Researcher: How does a small protein grip a stretch of helices and loops where greasy side chains sit among charged ones? Our target is a SpoU-type tRNA/rRNA methyltransferase domain protein from Candidatus Dojkabacteria, and we start from a 67-residue minibinder.

Target: MKQLRGTELKRFNKQNSKHNFDILLILENIQYASNVAGIFRTADACGVQEIYLAGSSHTPPFGAKLQKASRSKEKRIPWKYFPNIDKAVKQARHKGYEVVGLELTDESQDIDEFISKNRNYKLAIIVGNEAQGLTNNALNNLDSAIYIPMFGKGASLNVGVSTAVLLYKLILK

Starting binder: QNFTKIEQKVIAIALGLLMEQGYKVDSPKMKVDLSELVKKDEDGDYVFREGMENKGKEALDIILSQN

Backbone model:
Amino acid sequence: MKQLRGTELKRFNKQNSKHNFDILLILENIQYASNVAGIFRTADACGVQEIYLAGSSHTPPFGAKLQKASRSKEKRIPWKYFPNIDKAVKQARHKGYEVVGLELTDESQDIDEFISKNRNYKLAIIVGNEAQGLTNNALNNLDSAIYIPMFGKGASLNVGVSTAVLLYKLILK
Amino acid sequence: QNFTKIEQKVIAIALGLLMEQGYKVDSPKMKVDLSELVKKDEDGDYVFREGMENKGKEALDIILSQN
């Protein structure tokens, strides 16, 4: 039995996954550094390719307490900062990503319906400010919008939780 | 029935984060506190308690479908 590393590990993971989404996360105006740090930790565990930090989102390095929360994953996952969402989306499209927003809108789809119909496996997913969600500028940049159905009251989830649930649905579907 | 390491990680993370927000499973199919399914390891990562992987996925799907 040998340890898998580098290219062998990447190839092994692809062969043992039922999906092969190439996921880019775009964080627009994430107010709390703890949410950004937690998302880096989740993204590393889930095989996200890269993180774009846009607008007022906190950027690494994080303080010592939050580095513990992120487990210094900001040093393992590629990330870039963009001063606004337009520039982040432009770069994502240049790399061939379909741009999807996680937000409840009059045009948004249930995430399960989106996954069942989606033909593009390169997804750039924008998650927004904890209180305000996505800006109008972000909404105007989307190819589509998706939401996570949480029946009953309060479909509002913390952005870190929403990101983890989103990745769960993409990875296990 | 058997999950890859990545699948186990994403399920355990989702359950752990939902637990922090106060979610629990209280339905006719299952009534469980999420702390019975996952815990933090020595590094602070959410992991399944021994043998809870399948029950954990069922619990997660119930929470995500609750109304």

Modeller: Every structure and every effect on binding here comes from computation, not experiment. Each step is compared with the parent sequence, the best design so far. Substitutions are always in the binder.

Researcher: Binder K9, in helix 1, rests on target A45, while binder D45, in a strand, forms salt bridges with target R41 and R71. Is K9L with D45W a gain-of-binding variant?

Modeller: No, it is predicted to lose binding heavily, with no reliable bound structure. Two charged side chains become greasy together, so neither can be singled out.

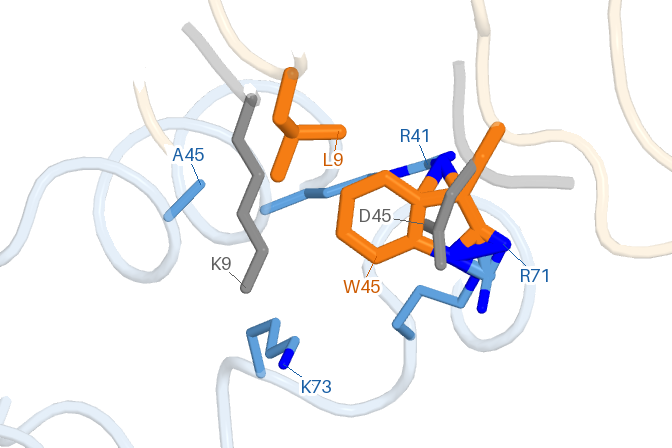
D45W and K9L by target R41, A45 and R71, with old side chains gray, new ones orange and target residues blue. The close-ups each come from a single predicted structure, whose polar contacts are dashed; the text follows the consensus of the predictions, so the two can differ.

Researcher: Binder I63, in helix 2, has no steady contact, and loop residue N67 meets target F151. Is the effect of I63T with N67D positive, negative or null?

Modeller: Strongly negative in the prediction, which finds no dependable placement. The old contacts do little to explain that.

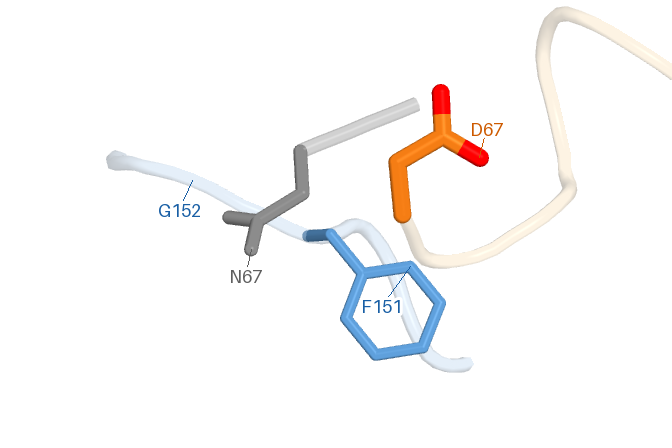
N67D near target F151 and G152, laid onto the earlier design's pose.

Researcher: Do K9R, beside target A45, and E20D, at a helix 1 position with no steady contact, make the binder stickier?

Modeller: Yes, it is predicted to be stickier, and both carry forward. R9 still lies against target A45 and adds a hydrogen bond to its backbone, while D20 makes no steady contact. Arginine's longer reach and extra donors plausibly help, though the substitutions aren't separated.

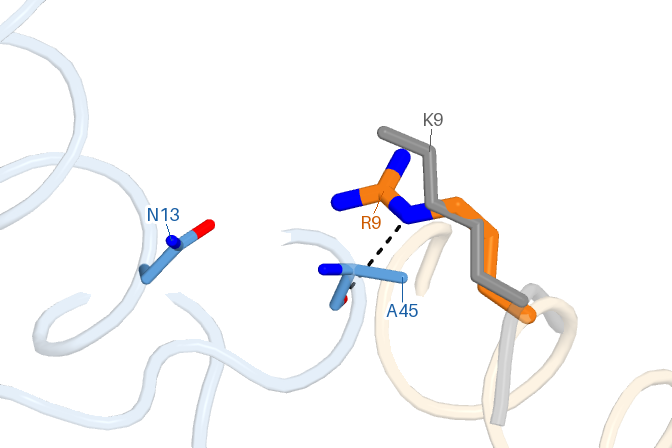
K9R beside target N13 and A45.

Researcher: Binder E7, in helix 1, touches target L172 and pairs with target K18. Binder L17 meets target V161, and I63 grazes target F151. What do E7K, L17Y and I63A do to affinity?

Modeller: They sharply reduce predicted affinity, leaving no credible complex. Lysine might repel target K18, or tyrosine might crowd its neighbours.

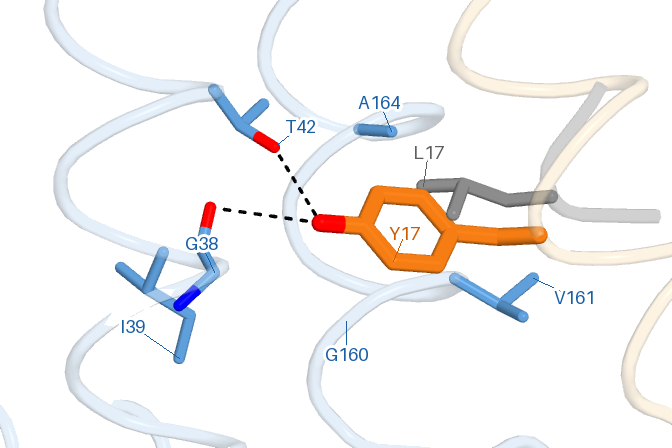
L17Y among target T42, G160, V161 and A164.

Researcher: Take E7D and I63F at those same sites, plus Y23D, where the binder's loop tyrosine lies on target M150. Would that beat the parent sequence?

Modeller: Probably not; it is predicted to fall far short, without a settled binding position. Losing an aromatic contact for a charge could contribute, but three substitutions obscure the cause.

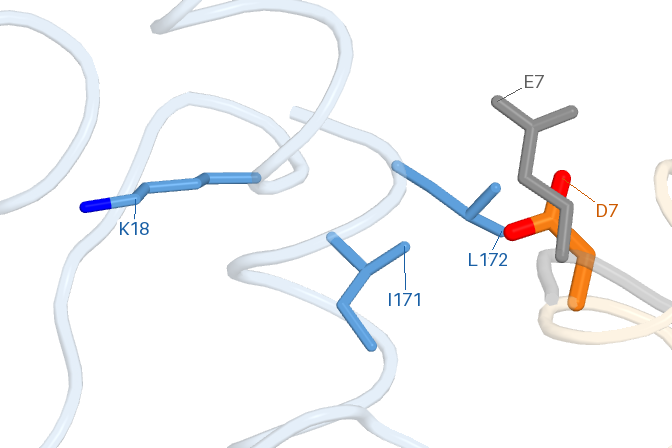
E7D near target K18, I171 and L172.

Researcher: Binder A14, in helix 1, just brushes target A164, and strand residue Y46 has no steady contact. Should A14T with Y46F count as gaining binding?

Modeller: Yes, a gain is predicted, and both join the parent sequence. T14 hydrogen bonds to the backbone of target A164 and nestles against A164 and V165; F46 stays off the interface. Threonine seems to suit the spot by offering both a hydroxyl and a methyl.

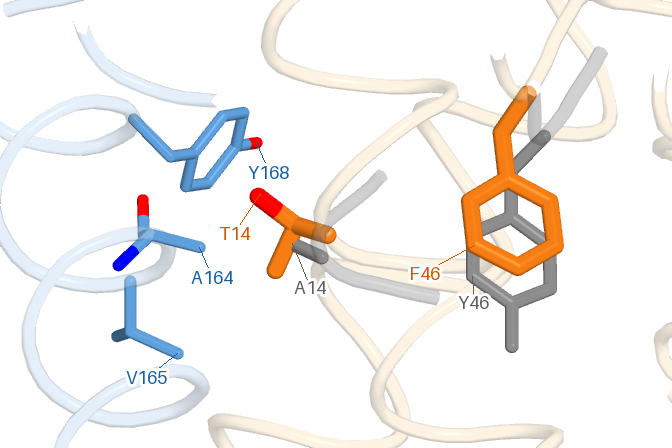
A14T and Y46F, with target A164, V165 and Y168.

Researcher: Binder E7 lies against target K18 and L172, while strand residue V25 has no steady partner. Is E7Q with V25I positive, negative or null?

Modeller: The computed effect is strongly negative. Q7 keeps only target L172, and I25 gains nothing. Binder F3 also loses target L172, and binder I6 loses target C46 and I171. The start of helix 1 appears to loosen, though either substitution could be responsible.

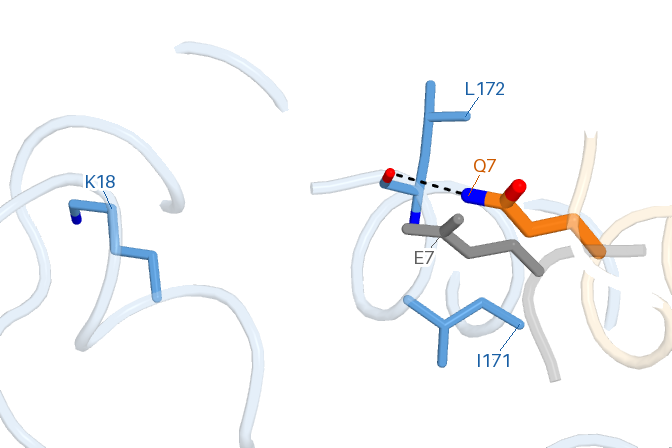
E7Q beside target K18, I171 and L172.

Researcher: Binder L17 sits on target V161, and binder D45 pairs with target R41. Do L17D and D45N make it stickier?

Modeller: No, far less sticky by prediction, with no trustworthy pose. Putting a carboxylate against valine is a plausible cost, though a salt bridge is removed too.

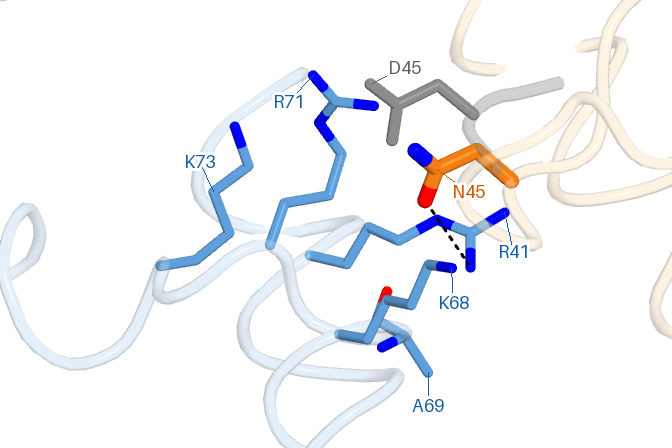
D45N near target R41, R71 and K73.

Researcher: Now E7Q, by target K18 and L172, comes with L18F and F48L. Binder L18, in helix 1, touches target V161; strand residue F48 has no steady contact. What happens to affinity?

Modeller: Predicted affinity rises, and all three carry forward. F18 spans target M150, V161 and V165, so the larger ring probably covers this greasy patch better. Q7 retains only target L172, L48 makes no steady contact, and binder K57 loses its hydrogen bond to target Y168. E7Q is evidently acceptable in this company.

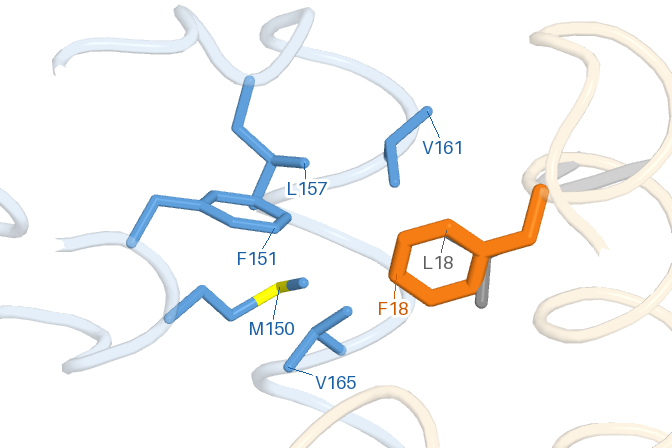
L18F among target M150, V161 and V165.

Researcher: Binder V10, in helix 1, fits among target C46, L167, Y168 and I171. Binder T14 touches target A164 and V165, with its bond to the backbone. Would V10L with T14I beat the parent sequence?

Modeller: Probably not; the modelled binding is much weaker. L10 keeps only target C46 and Y168. I14 adds target Y168 but cannot make the hydrogen bond. Binder F3, I6 and I13 lose contacts too, suggesting that the extra bulk unseats the helix.

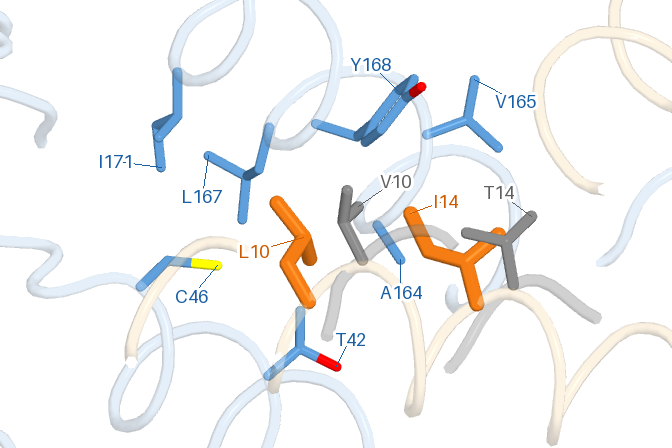
V10L and T14I by target C46, A164, L167, Y168 and I171.

Researcher: Binder I13, in helix 1, meets target T42, and Y23 now skims target L157. Is I13L with Y23R a gain-of-binding variant?

Modeller: No, it is predicted to lose binding. L13 still meets target T42, while R23 has no steady partner. Binder V10 loses target L167, and binder T14 and D43 lose their hydrogen bonds to target A164 and R41. Leucine's different branching may shift the fit, but Y23R could matter too.

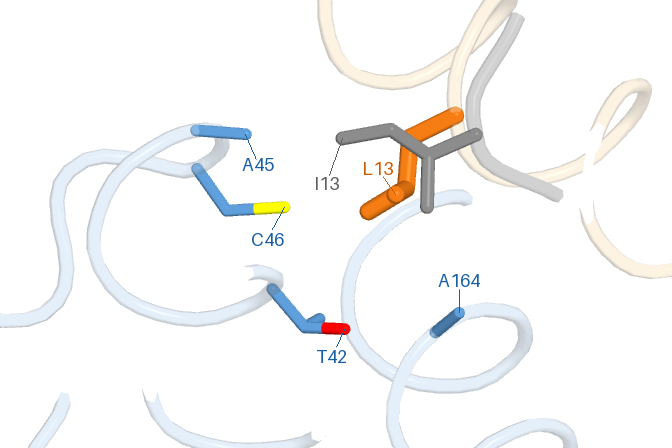
I13L beside target T42, A45 and C46.

Researcher: Binder I6, in helix 1, touches target C46 and I171, and binder D45 pairs with target R41. Is I6V with D45R positive, negative or null?

Modeller: About null in the prediction, so the parent sequence stays. V6 keeps both contacts. R45 sits near the like charge of target R41, but forms a salt bridge with target E74 and a hydrogen bond to target S72, which may compensate. An acid here looks dispensable.

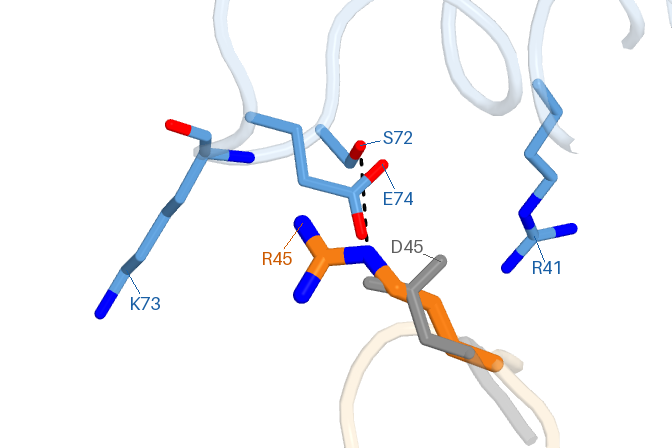
D45R among target R41, S72 and E74.

Researcher: Binder L17 touches target V161, and L64, in helix 2, lies on target V165 and Y168. Do L17I and L64I make it stickier?

Modeller: No, it is expected to be much less sticky. Both isoleucines keep those partners, and binder Q21 gains contact with target V161, but the T14 and D43 hydrogen bonds to the target vanish. Branching nearer the backbone may disturb how the helices sit.

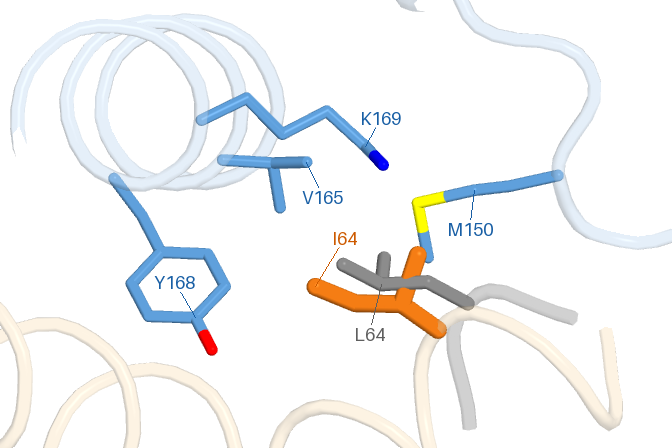
L64I beside target V165 and Y168.

Researcher: Binder Q21, in helix 1, grazes target V161. Binder loop residue D43 has a backbone hydrogen bond with target R41 and a salt bridge to target R71. What do Q21R and D43N do to affinity?

Modeller: They leave predicted affinity about the same, and neither is kept. R21 lies against target N158 and V161. N43 has backbone hydrogen bonds with both target arginines, perhaps offsetting the lost salt bridge.

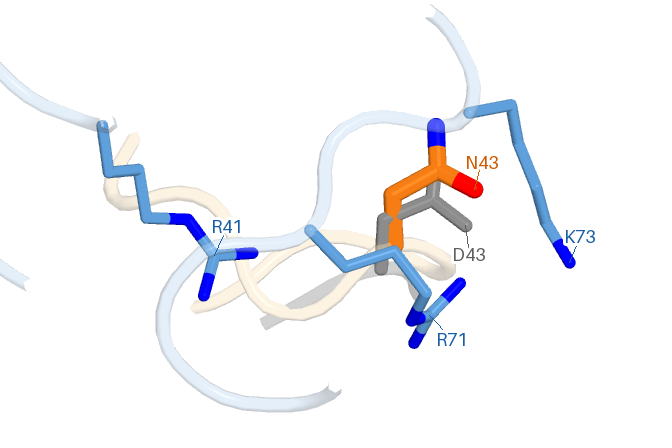
D43N near target R41 and R71.

Researcher: Binder Q21 brushes target V161, and loop residue Q66 brushes target M150 and F151. Would Q21F with Q66M beat the parent sequence?

Modeller: Probably not; they are predicted to be even, so the parent stands. F21 meets target N158 and V161, and M66 settles on target F151. These contacts may be too peripheral to add much.

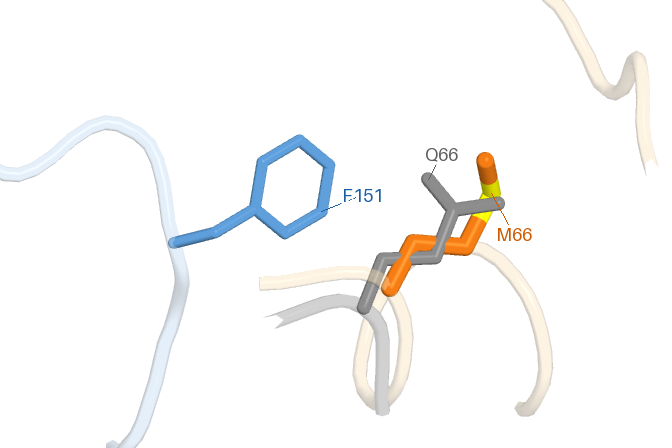
Q66M beside target F151.

Researcher: Binder loop residue F3 rests on target L172, and binder R9 touches target A45 and bonds to its backbone. Should F3V with R9E count as gaining binding?

Modeller: No, a large loss is predicted. V3 has no steady contact, and E9 trades target A45 for a salt bridge with target K10. Binder Q66 gains target F151, but binder I6 and V10 lose hydrophobic contacts. The new ion pair apparently cannot replace that anchoring.

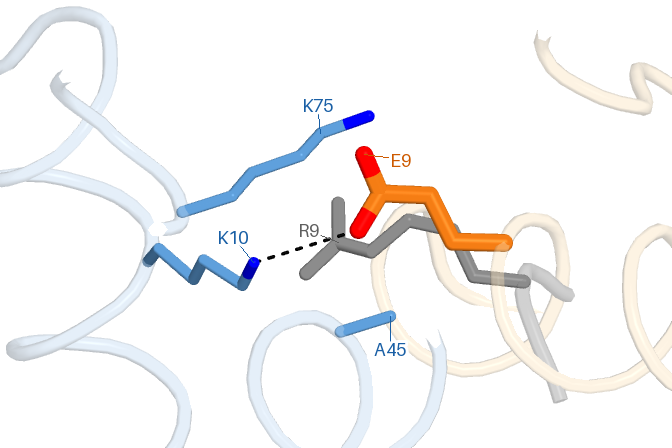
R9E near target K10 and A45.

Researcher: Binder I13 meets target T42, D43 holds target R41 and R71, and D61, in helix 2, hydrogen bonds to target Y168. Are I13Q, D43Q and D61L together positive, negative or null?

Modeller: Strongly negative, as modelled. Q13 touches target R41, T42 and A45 and hydrogen bonds to T42. But Q43 loses its partners, L61 only grazes target Y168, binder V10 loses target L167, and T14 loses its hydrogen bond. Those losses probably outweigh the gain.

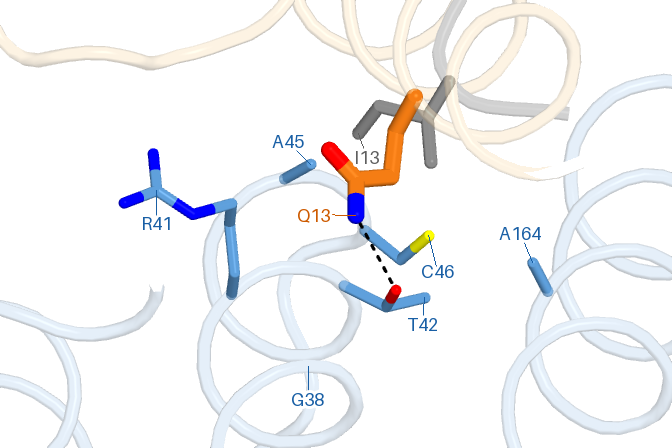
I13Q among target R41, T42 and A45.

Researcher: Binder Q7 touches target L172, strand residue D41 has no steady contact, and L64 covers target V165 and Y168. Do Q7M, D41Y and L64A make it stickier?

Modeller: No, far less sticky in the prediction, with no convincing complex. Alanine at 64 could leave a hydrophobic gap, though it isn't tested alone.

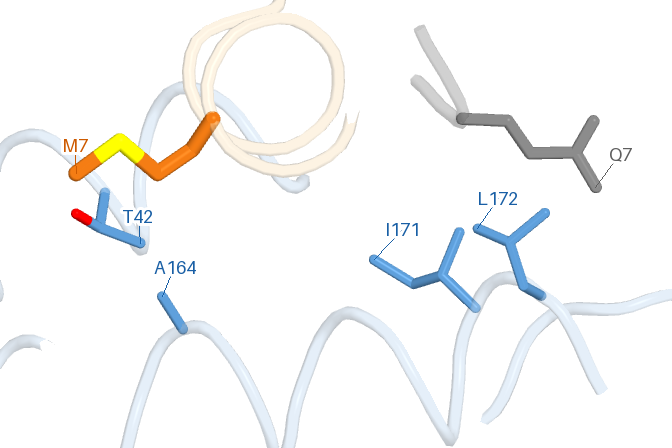
Q7M near target I171 and L172, laid onto the earlier design's pose.

Researcher: What do F3L, I13G and D43H do to affinity, given that the old residues contact target L172, T42 and the R41 and R71 pair, respectively?

Modeller: Predicted affinity drops steeply, and no pose is reliable. Glycine removes a packing side chain and tends to weaken helices, but all three substitutions alter contact points.

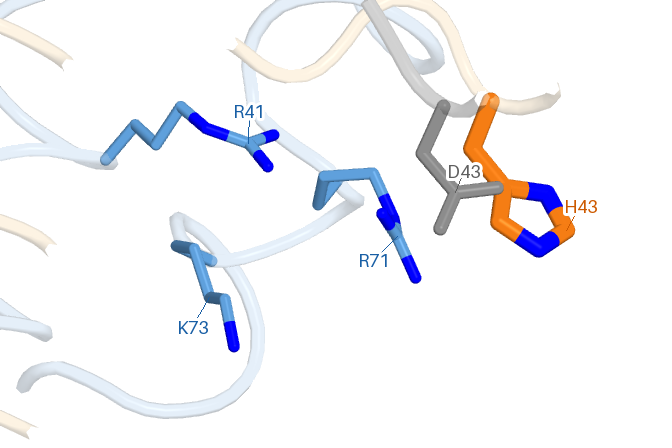
D43H near target R41, R71 and K73.

Researcher: Which design is best overall?

Modeller: The one carrying E7Q, K9R, A14T, L18F, E20D, Y46F and F48L. It is predicted to bind far better than the start, with a confidently modelled interface.

Final binder: QNFTKIQQRVIAITLGLFMDQGYKVDSPKMKVDLSELVKKDEDGDFVLREGMENKGKEALDIILSQN

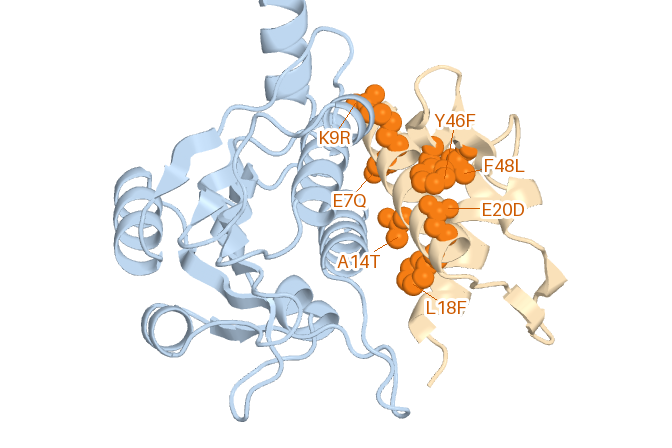
The whole final complex, with target pale blue, binder pale orange and side chains that differ from the start as orange spheres.

Researcher: What does this target want from a binder?

Modeller: The predictions favor a closely fitted, mostly hydrophobic helix 1. That means F3 on target L172, isoleucine or valine at 6, compact V10 by target L167 and I171, I13 on target T42, and L17 and aromatic F18 around target V161. Binder R9 and T14 add hydrogen bonds to the target backbone at A45 and A164. Helix 2 holds target Y168 through hydrophobic L60 and L64 and polar D61.

Near the target's arginines, aspartate or asparagine appears to suit binder position 43, while 45 can take aspartate or arginine. Binder positions 21 and 66 seem tolerant but offer little. The predictions argue against extra bulk at 10 and 14, acids at 9 and 17, and reshaping 13, 17 or 64, even to an isomer. Since the substitutions come in groups, these preferences remain inferences.